# A minibinder against a bacterial DUF6883 domain

The surface covered by this binder lay across helices, strands and loops of a bacterial DUF6883 domain-containing protein, and it mixed hydrophobic side chains with polar and charged ones. The starting design was a 93-residue minibinder with three helices.

Target sequence: MPGLTRIDMVQLQEMHYDPVWYSFVIEGLPLTDMMLPNAERAILDIRKLREYTLNPGHLAGGNKARVFASCLGIGQQDAELLRSACLRAILSNEATEKVADSHGKRYQVDFVMQHQGKSAIVRTGWIIRTGEDVPRLTSCYVRTS

Starting binder sequence: DEDEEEVEEDLREARRALRDLIEQGRIKSEEDLEEVFKMLFRAAIFEFRRKFKEEGASEEERTKVMLYLFRPAYRLYQEVLQELEERKKRKRQ

Here is the predicted structure of the unmutated complex.
């Protein structure tokens, strides 16, 4: 067995014997396999980010833009950066199914984003419209709670 | 080696994120810590759990992932949990 010695295996077994260590890796985090359906085909219209989420002049969305700027140093000019981050995040983070309505099924995906030495939790909302099978972004904001 | 450097960088980034989120008040409890830790490590933990239950991964490979990724990740979790407990004591006083 290249790369490992008998001593390494004994040390690992001692680590495994600690119930907290073993439970943490094997059992400890309550993970689910709930993912955003068809996330690889998700639709994220850049205009939602550039013209609303990151637009400090938007009547309804201006506060979101200010929070992105203060928490991550992300402004309107960074819309593609944020889009790329969201599209990557939905491939690796759990989705939470939200209350559906006549427009479709709704999902929430949260992820940690880092930019310019700052970190924040970003919350994204998605819909799979009735009659369609791919998610579309409905909301994106820094989670403050 | 390049794989070790990538893992070390990933662990440093996770530590920075956890520290930042604690200072912002977004991580205040072990429940918050678990939620954020899942965001940071879910893909790696889920893949490891899948391989651990299947007979596809060699004992050597399982040992390396445990030793180089998950042992340091568990230590990071414990360090942050201790920090949260210390912050609770200071706020109560």
């Amino acid at each position: 067995m290249p790369g490992l010695t008998r001593i390494d295996m004994v040390q690992l077994q001692e680590m495994h014997y600690d119930p907290v260590w073993y439970s943490f890796v094997i059992e400890g985090l309550p993970l689910t396999d709930m993912m955003l359906p068809n996330a690889e085909r998700a639709i994220l219209d850049i205009r939602k980010l550039r013209e609303y989420t990151l637009n400090p002049g938007h009547l309804a969305g201006g506060n979101k833009a200010r929070v992105f700027a203060s928490c991550l140093g992300i402004g309107q000019q960074d819309a593609e950066l944020l889009r790329s981050a969201c599209l990557r995040a939905i491939l690796s983070n759990e989705a939470t199914e939200k209350v559906a309505d006549s427009h479709g099924k709704r999902y929430q995906v949260d992820f940690v984003m880092q930019h310019q030495g700052k970190s924040a939790i970003v919350r994204t909302g998605w819909i799979i419209r009735t009659g369609e099978d791919v998610p579309r972004l409905t909301s994106c904001y820094v989670r403050t709670s | 080696d390049e794989d070790e450097e990538e893992v070390e960088e990933d662990l440093r980034e996770a530590r920075r994120a956890l520290r930042d989120l604690i200072e912002q008040g977004r991580i205040k409890s072990e429940e918050d810590l678990e939620e954020v830790f899942k965001m940071l490590f879910r893909a790696a933990i889920f893949e490891f759990r899948r391989k651990f239950k299947e007979e596809g991964a060699s004992e050597e490979e399982r040992t390396k992932v445990m030793l180089y990724l998950f042992r340091p990740a568990y230590r990071l979790y414990q360090e942050v949990l201790q920090e949260l407990e210390e912050r609770k004591k200071r706020k109560r006083q």

Every structure here was modelled, and every gain, loss or tie in binding was a computed estimate rather than a measurement. Each variant made a few swaps in the running best, initially the starting design.

## 1. Positions 21, 26 and 40

Swapping L to V at position 21, R to E at 26 and L to M at 40 was predicted to be highly detrimental to binding. The shorter V21 lost leucine's packing on target A120 and I121. E26 gained hydrogen bonds to target S145 and M40 still met target V112, but the binder shifted and lost its hydrogen bonds to the backbone of target P30 and T32.

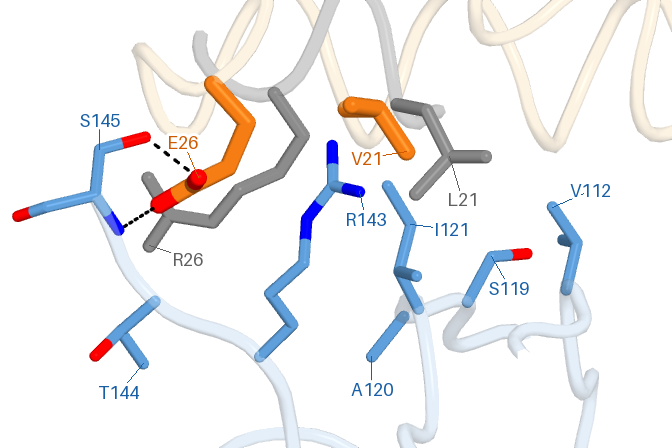
R to E at 26 and L to V at 21 near target A120, I121, T144 and S145, with old side chains gray, new ones orange and target residues blue. Throughout, dashed lines are the polar contacts of just the one model drawn; only those that persist from model to model count as bonds in the text.

## 2. Positions 38, 42 and 74

With K to A at position 38, R to S at 42 and Y to L at 74, the binder was expected to bind far worse. It could not be placed reliably on the target. Binder K38 and R42 had hydrogen-bonded to the target backbone, R42 had paired with target E94, and Y74 had rested on target W21. The smaller replacements probably could not reach these partners.

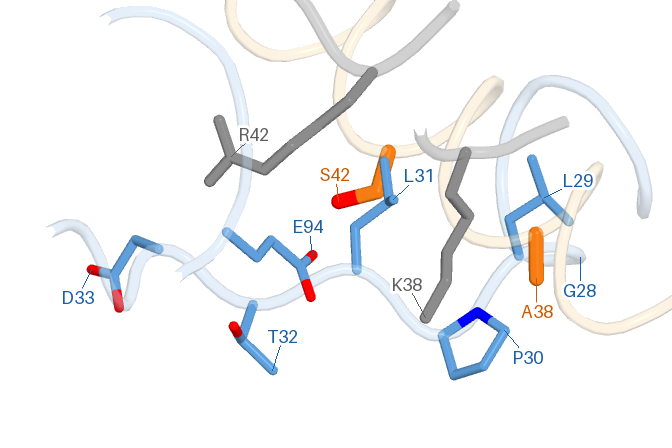
R to S at 42 and K to A at 38, overlaid on the earlier pose near target P30, T32 and E94.

## 3. Positions 37 and 49

In the model, F to I at position 37 and R to E at 49 left the binder better at binding. I37 still touched target F24, while E49 lay against target L29 and gave up arginine's hydrogen bond to the backbone of target V25. The pose moved, bringing helix 3 residues V65 and L67 onto target L4 and W21, which may have helped. This variant became the running best.

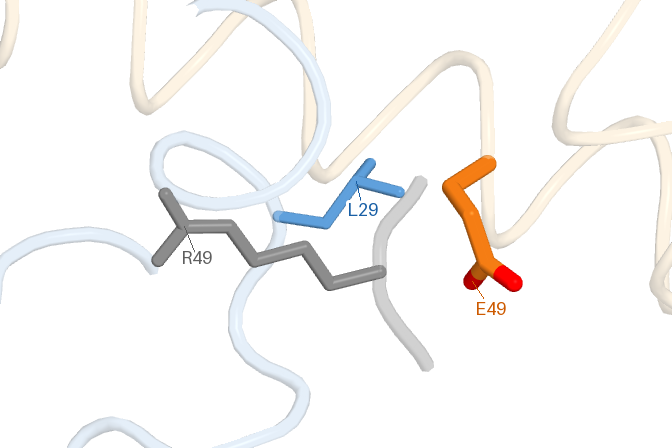
R to E at 49 beside target L29, with the old binder overlaid on the new pose.

## 4. Positions 28, 71 and 75

Compared with the running best, K to R at position 28, R to T at 71 and R to G at 75 produced looser predicted binding. T71 touched target M15, whereas arginine had lain on target W21. Positions 28 and 75 had no lasting contact before or after, though glycine may have destabilized helix 3.

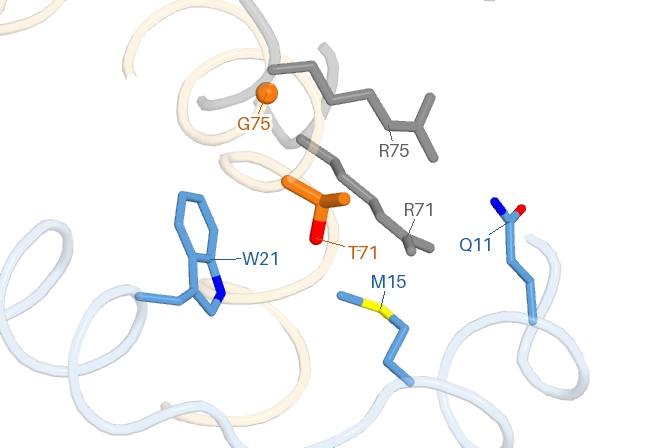
R to T at 71 and R to G at 75, with target Q11, M15 and W21.

## 5. Positions 20 and 39

The variant with D to E at position 20 and M to Y at 39 probably bound far worse, according to the model. No trustworthy pose emerged. Binder D20 had hydrogen-bonded to target S119, and M39 had nestled against target D110, F111, V112 and I121. A rigid tyrosine ring may not have fitted where methionine could bend.

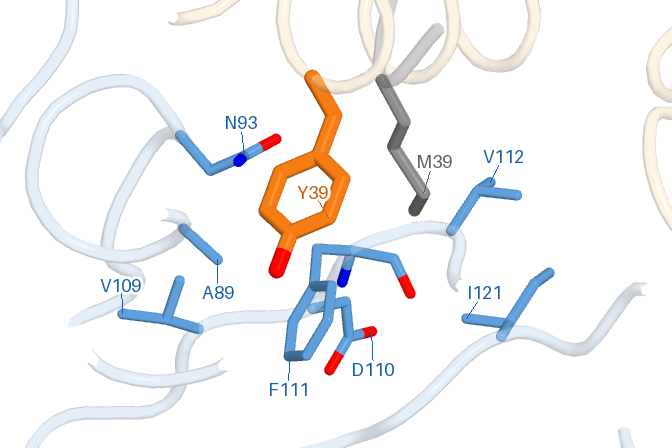
M to Y at 39, overlaid on the earlier pose near target D110, F111, V112 and I121.

## 6. Positions 21, 37 and 42

Swapping L to M at position 21, I back to F at 37 and R to K at 42 was predicted to benefit binding. In a shifted pose, M21 lay on target V112, S119 and A120, where leucine had met A120 and I121. F37 reached target W21 as well as F24. K42 kept arginine's salt bridge to target D33 and added one to E94, while losing a hydrogen bond to the backbone of S92.

Broader aromatic packing and better charge pairing were both plausible causes. This variant became the running best, retaining E49.

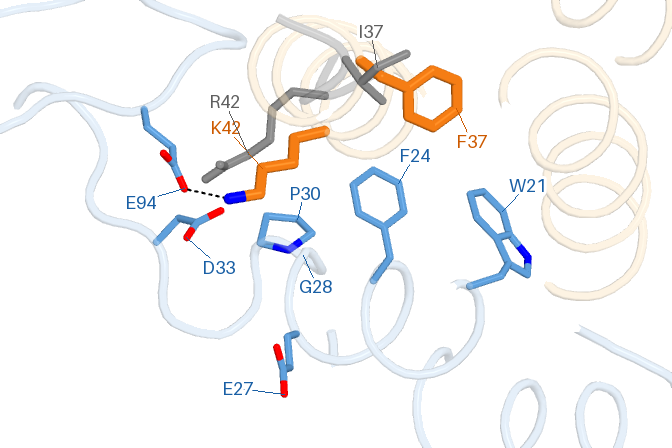
R to K at 42 and I to F at 37, with target W21, F24, D33 and E94.

## 7. Positions 39 and 67

With M to I at position 39 and L to A at 67, the binder was expected to bind about equally well. I39 kept contact with target I121 and traded D110 for F111 and V112, suggesting that this site accepted another aliphatic side chain. L67 had held no stable contact, and A67 only grazed target Q11. Neither swap was kept.

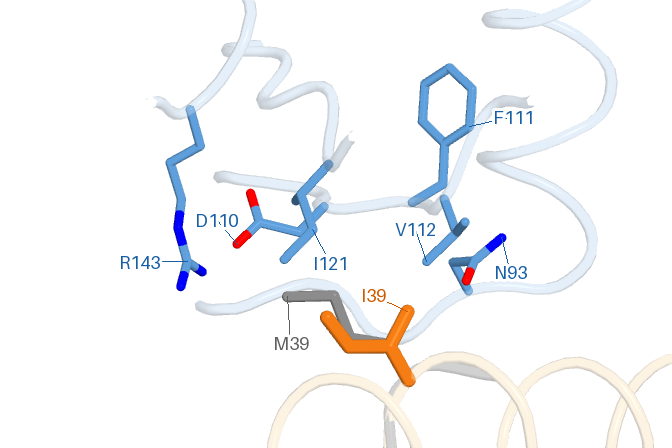
M to I at 39, with target D110, F111, V112 and I121.

## 8. Positions 70, 71 and 73

In the model, F to Y at position 70, R to V at 71 and A to I at 73 left the binder much worse at binding. Y70 left target V25 for M15 and W21, V71 settled on target Q11, L12 and M15, and I73 merely brushed target W21. The binder shifted and its F46 came off target M35 and S92, so local packing may have come at a cost elsewhere.

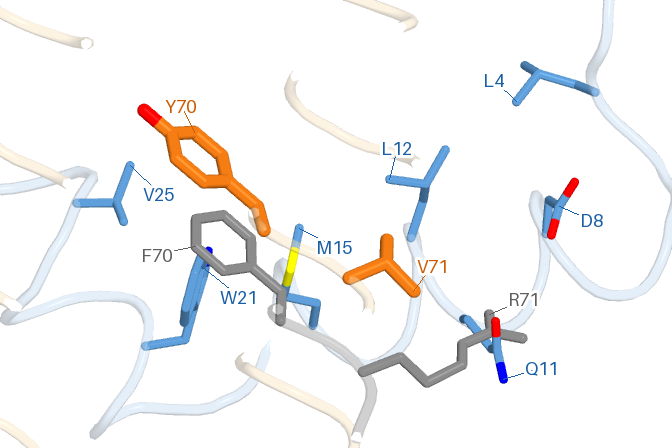
F to Y at 70 and R to V at 71, with target Q11, L12, M15, W21 and V25.

## 9. Positions 38 and 66

Against the running best, K to A at position 38 and M to L at 66 gave looser predicted binding. Alanine lost the contact that lysine had made with target F24, while position 66 had no persistent contact either way. Lysine's long hydrocarbon stem, which can lie against an aromatic ring, was the likelier loss.

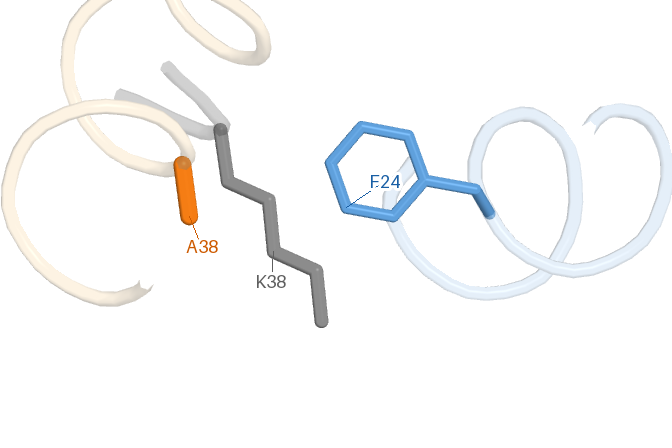
K to A at 38, with target F24.

## 10. Positions 38 and 59

The variant with K to I at position 38 and E to V at 59 was computed to bind far worse. Its placement on the target was uncertain. Binder E59 had made no regular contact, which cast suspicion on position 38. Hydrophobicity alone apparently could not replace lysine's reach or charge beside target F24.

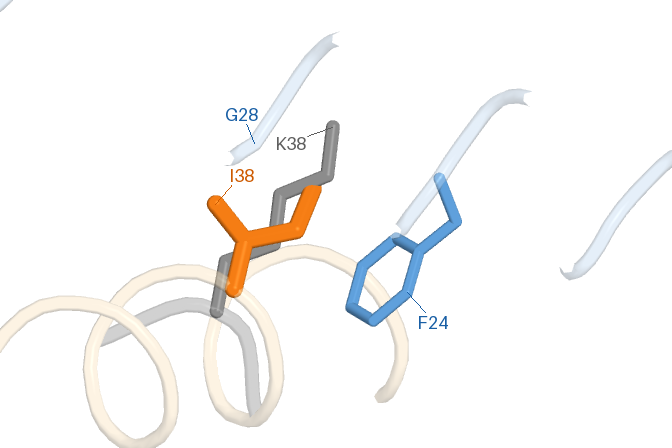
K to I at 38, overlaid on the earlier pose near target F24 and G28.

## 11. Positions 36 and 71

Swapping V to Y at position 36 and R to W at 71 was predicted to harm binding greatly. Valine had scarcely met the target, whereas Y36 hydrogen-bonded to target Q114 and S119. W71 lay on target M15 and W21. The pose changed, however, and binder E13 and A17 lost Q114, suggesting that the added bulk displaced helix 1.

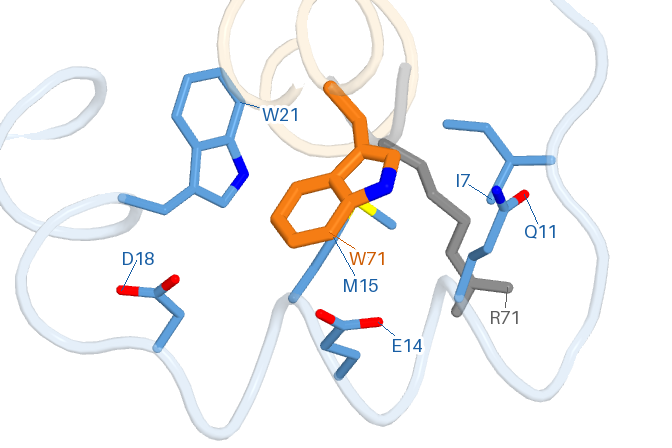
R to W at 71, with target M15, D18 and W21.

## 12. Positions 35 and 77

With E to R at position 35 and Y to A at 77, the binder was expected to bind far worse. No dependable pose was found. Binder E35 had formed a salt bridge with target R143, so the swap probably turned attraction into repulsion. Y77 had no steady target partner but may have supported the fold.

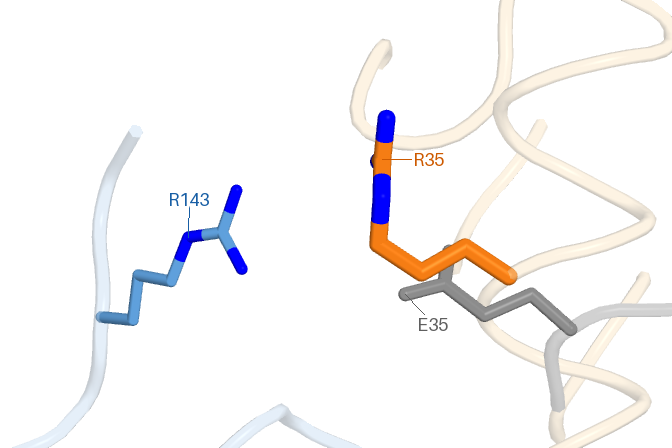
E to R at 35, with target R143.

## 13. Positions 13 and 59

In the model, E to D at position 13 and E to P at 59 left the binder about as good at binding as before. D13 kept the hydrogen bond to target Q114, which used the binder's backbone and so presumably depended little on side-chain length. Position 59 still had no stable contact. The running best was unchanged.

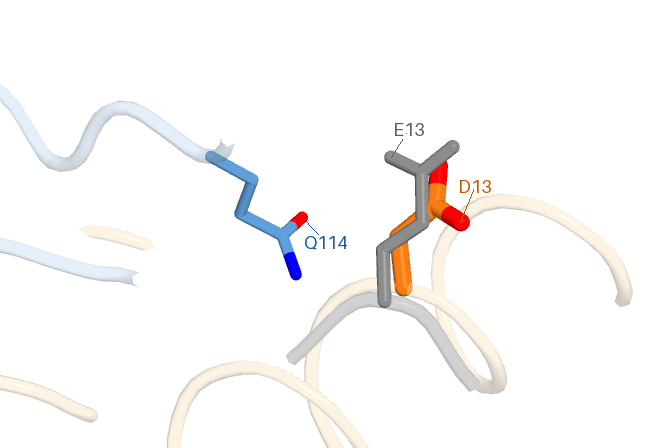
E to D at 13, with target Q114.

## 14. Positions 13, 71 and 79

Compared with the running best, E to D at position 13, R to T at 71 and E to T at 79 produced much looser predicted binding. D13 again held target Q114, T71 only skimmed target M15 and W21, and position 79 had no lasting contact. The pose shifted, and binder R26 left target C71 and A120. Since D13 had been tolerated before, the threonines, both poor helix formers, were more suspect.

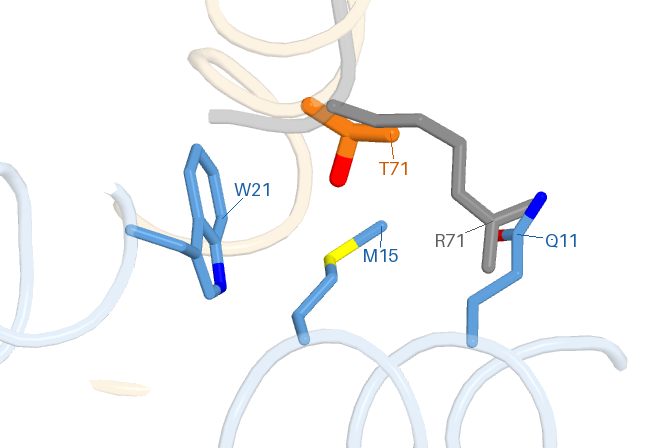
R to T at 71, with target Q11, M15 and W21.

## 15. Positions 20 and 73

The variant with D to E at position 20 and A to D at 73 probably bound far worse, by the model's estimate. It had no credible pose. Binder D20 had touched target K118 and hydrogen-bonded to the backbone of S119, a geometry that the longer glutamate may have spoiled. D73 also put a charge where alanine had grazed target W21.

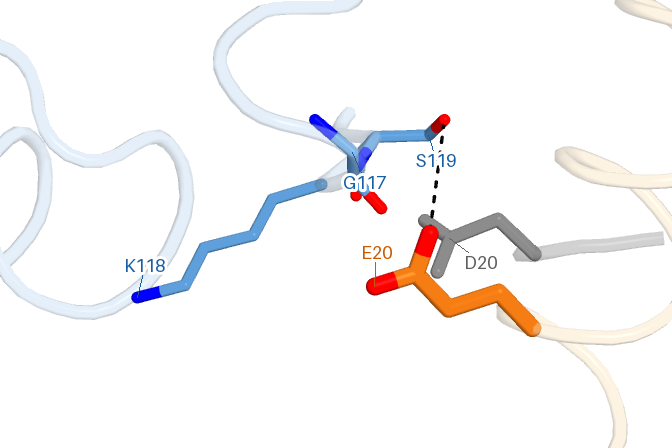
D to E at 20, with target G117, K118 and S119.

## 16. Positions 17, 35 and 38

Swapping A to V at position 17, E to Q at 35 and K to V at 38 was predicted to be strongly detrimental. The binder moved, leaving V17 only lightly against target Q114, which alanine had packed against. Neutral Q35 could not keep the salt bridge to target R143, and V38 hardly reached target F24. Any of these losses could have contributed.

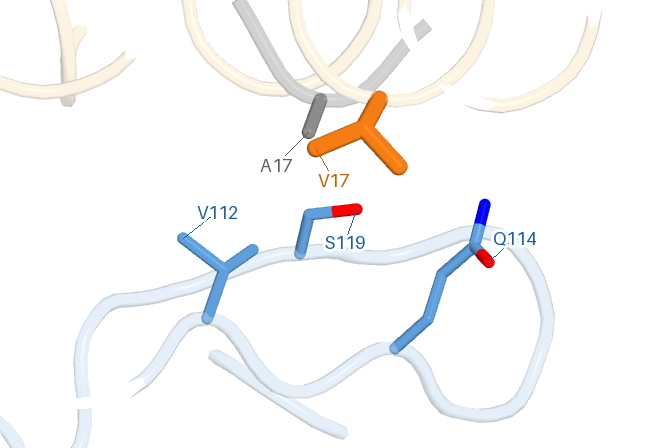
A to V at 17, with target V112, Q114 and S119.

## 17. Positions 35, 40 and 67

With E to Q at position 35, L to A at 40 and L to Y at 67, the binder was expected to bind far worse. The model could not position it with confidence. The swaps removed the charge facing target R143 and the leucine resting on target V112, both plausible costs. Binder L67 had no steady contact to lose.

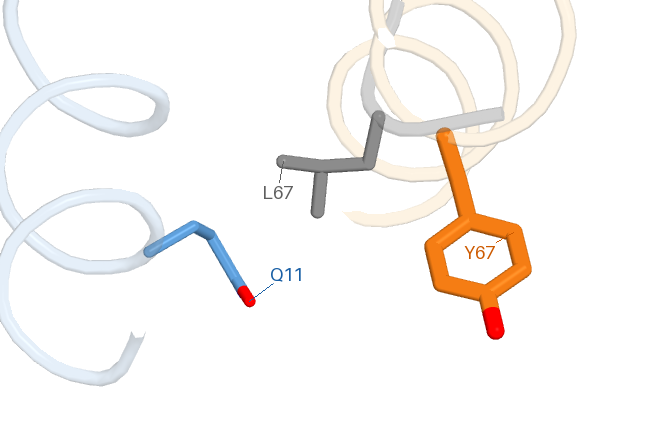
L to Y at 67, overlaid on the earlier pose near target Q11.

## 18. Positions 42, 62 and 73

In the model, K to R at position 42, R to Y at 62 and A to I at 73 left the binder much worse at binding. R42 touched target L31, N93 and E94 but formed neither of lysine's salt bridges. I73 pressed on target W21, and position 62 remained without stable contact. Arginine had paired with D33 or E94 in earlier poses, so lysine may simply have fitted this arrangement better.

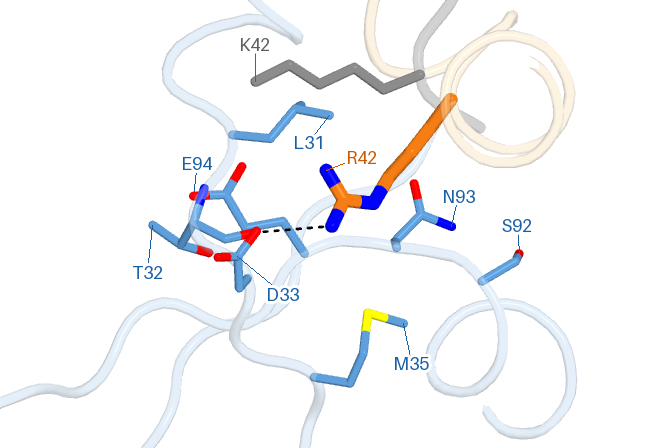
K to R at 42, with target L31, D33, N93 and E94.

## 19. Positions 17 and 39

Against the running best, A to L at position 17 and M to Y at 39 gave far looser predicted binding. No reliable pose was obtained. Binder A17 had sat against target Q114, and M39 against target D110 and I121. Both replacements were bulkier, so crowding was a reasonable explanation.

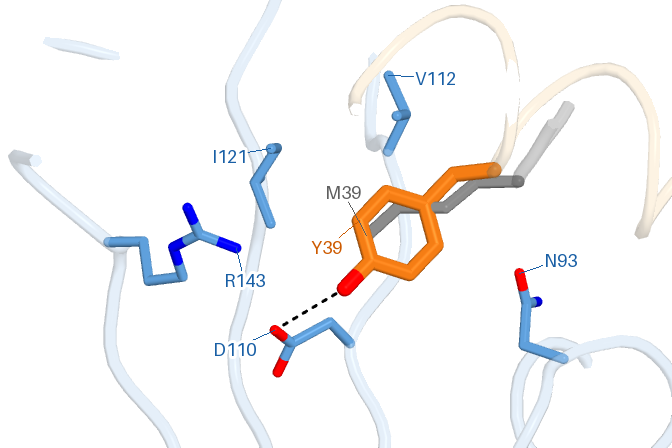
M to Y at 39, with target D110, V112 and I121.

## The resulting design

Variant 6 was the best overall, with a confidently modelled interface and far better predicted binding than the start. It carried L to M at position 21, R to K at 42 and R to E at 49.

Final binder sequence: DEDEEEVEEDLREARRALRDMIEQGRIKSEEDLEEVFKMLFKAAIFEFERKFKEEGASEEERTKVMLYLFRPAYRLYQEVLQELEERKKRKRQ

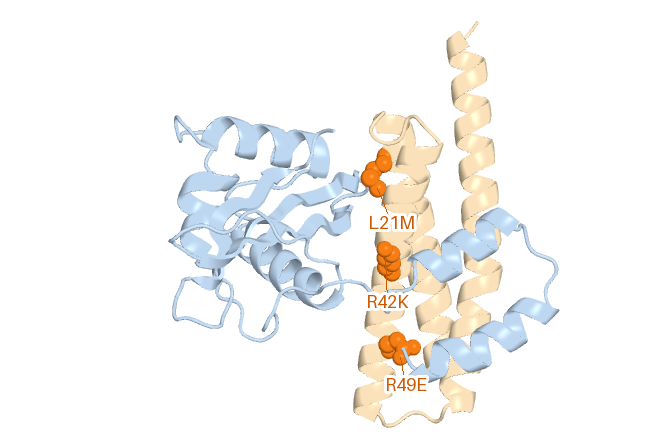
The final complex, with the target pale blue, the binder pale orange and side chains that differ from the start as orange spheres.

## What the target wanted

No swap was tested alone, so these preferences were inferred. Along the target's strands, the predictions favored a small binder A17 against Q114, a short acidic D20 at S119, and aliphatic residues over V112, A120 and I121: M21, L40, and methionine or isoleucine at 39. They also favored complementary charges, with binder E35 facing target R143 and binder K42 pairing with target D33 and E94.

On the target's helical patch of W21, F24 and V25, the favored design placed the aromatic F37, F70 and Y74 and the long stem of K38. Its F46, E47 and R50 covered target L91 and S92, though these were never varied.

The predictions disfavored extra bulk at binder positions 17 and 39, glutamate at 20, loss of the negative charge at 35, and short or branched residues at 38. Every variant that replaced R71 or A73 also fared worse, although their slight contacts did not explain why. Added contacts were a poor guide when they displaced existing ones.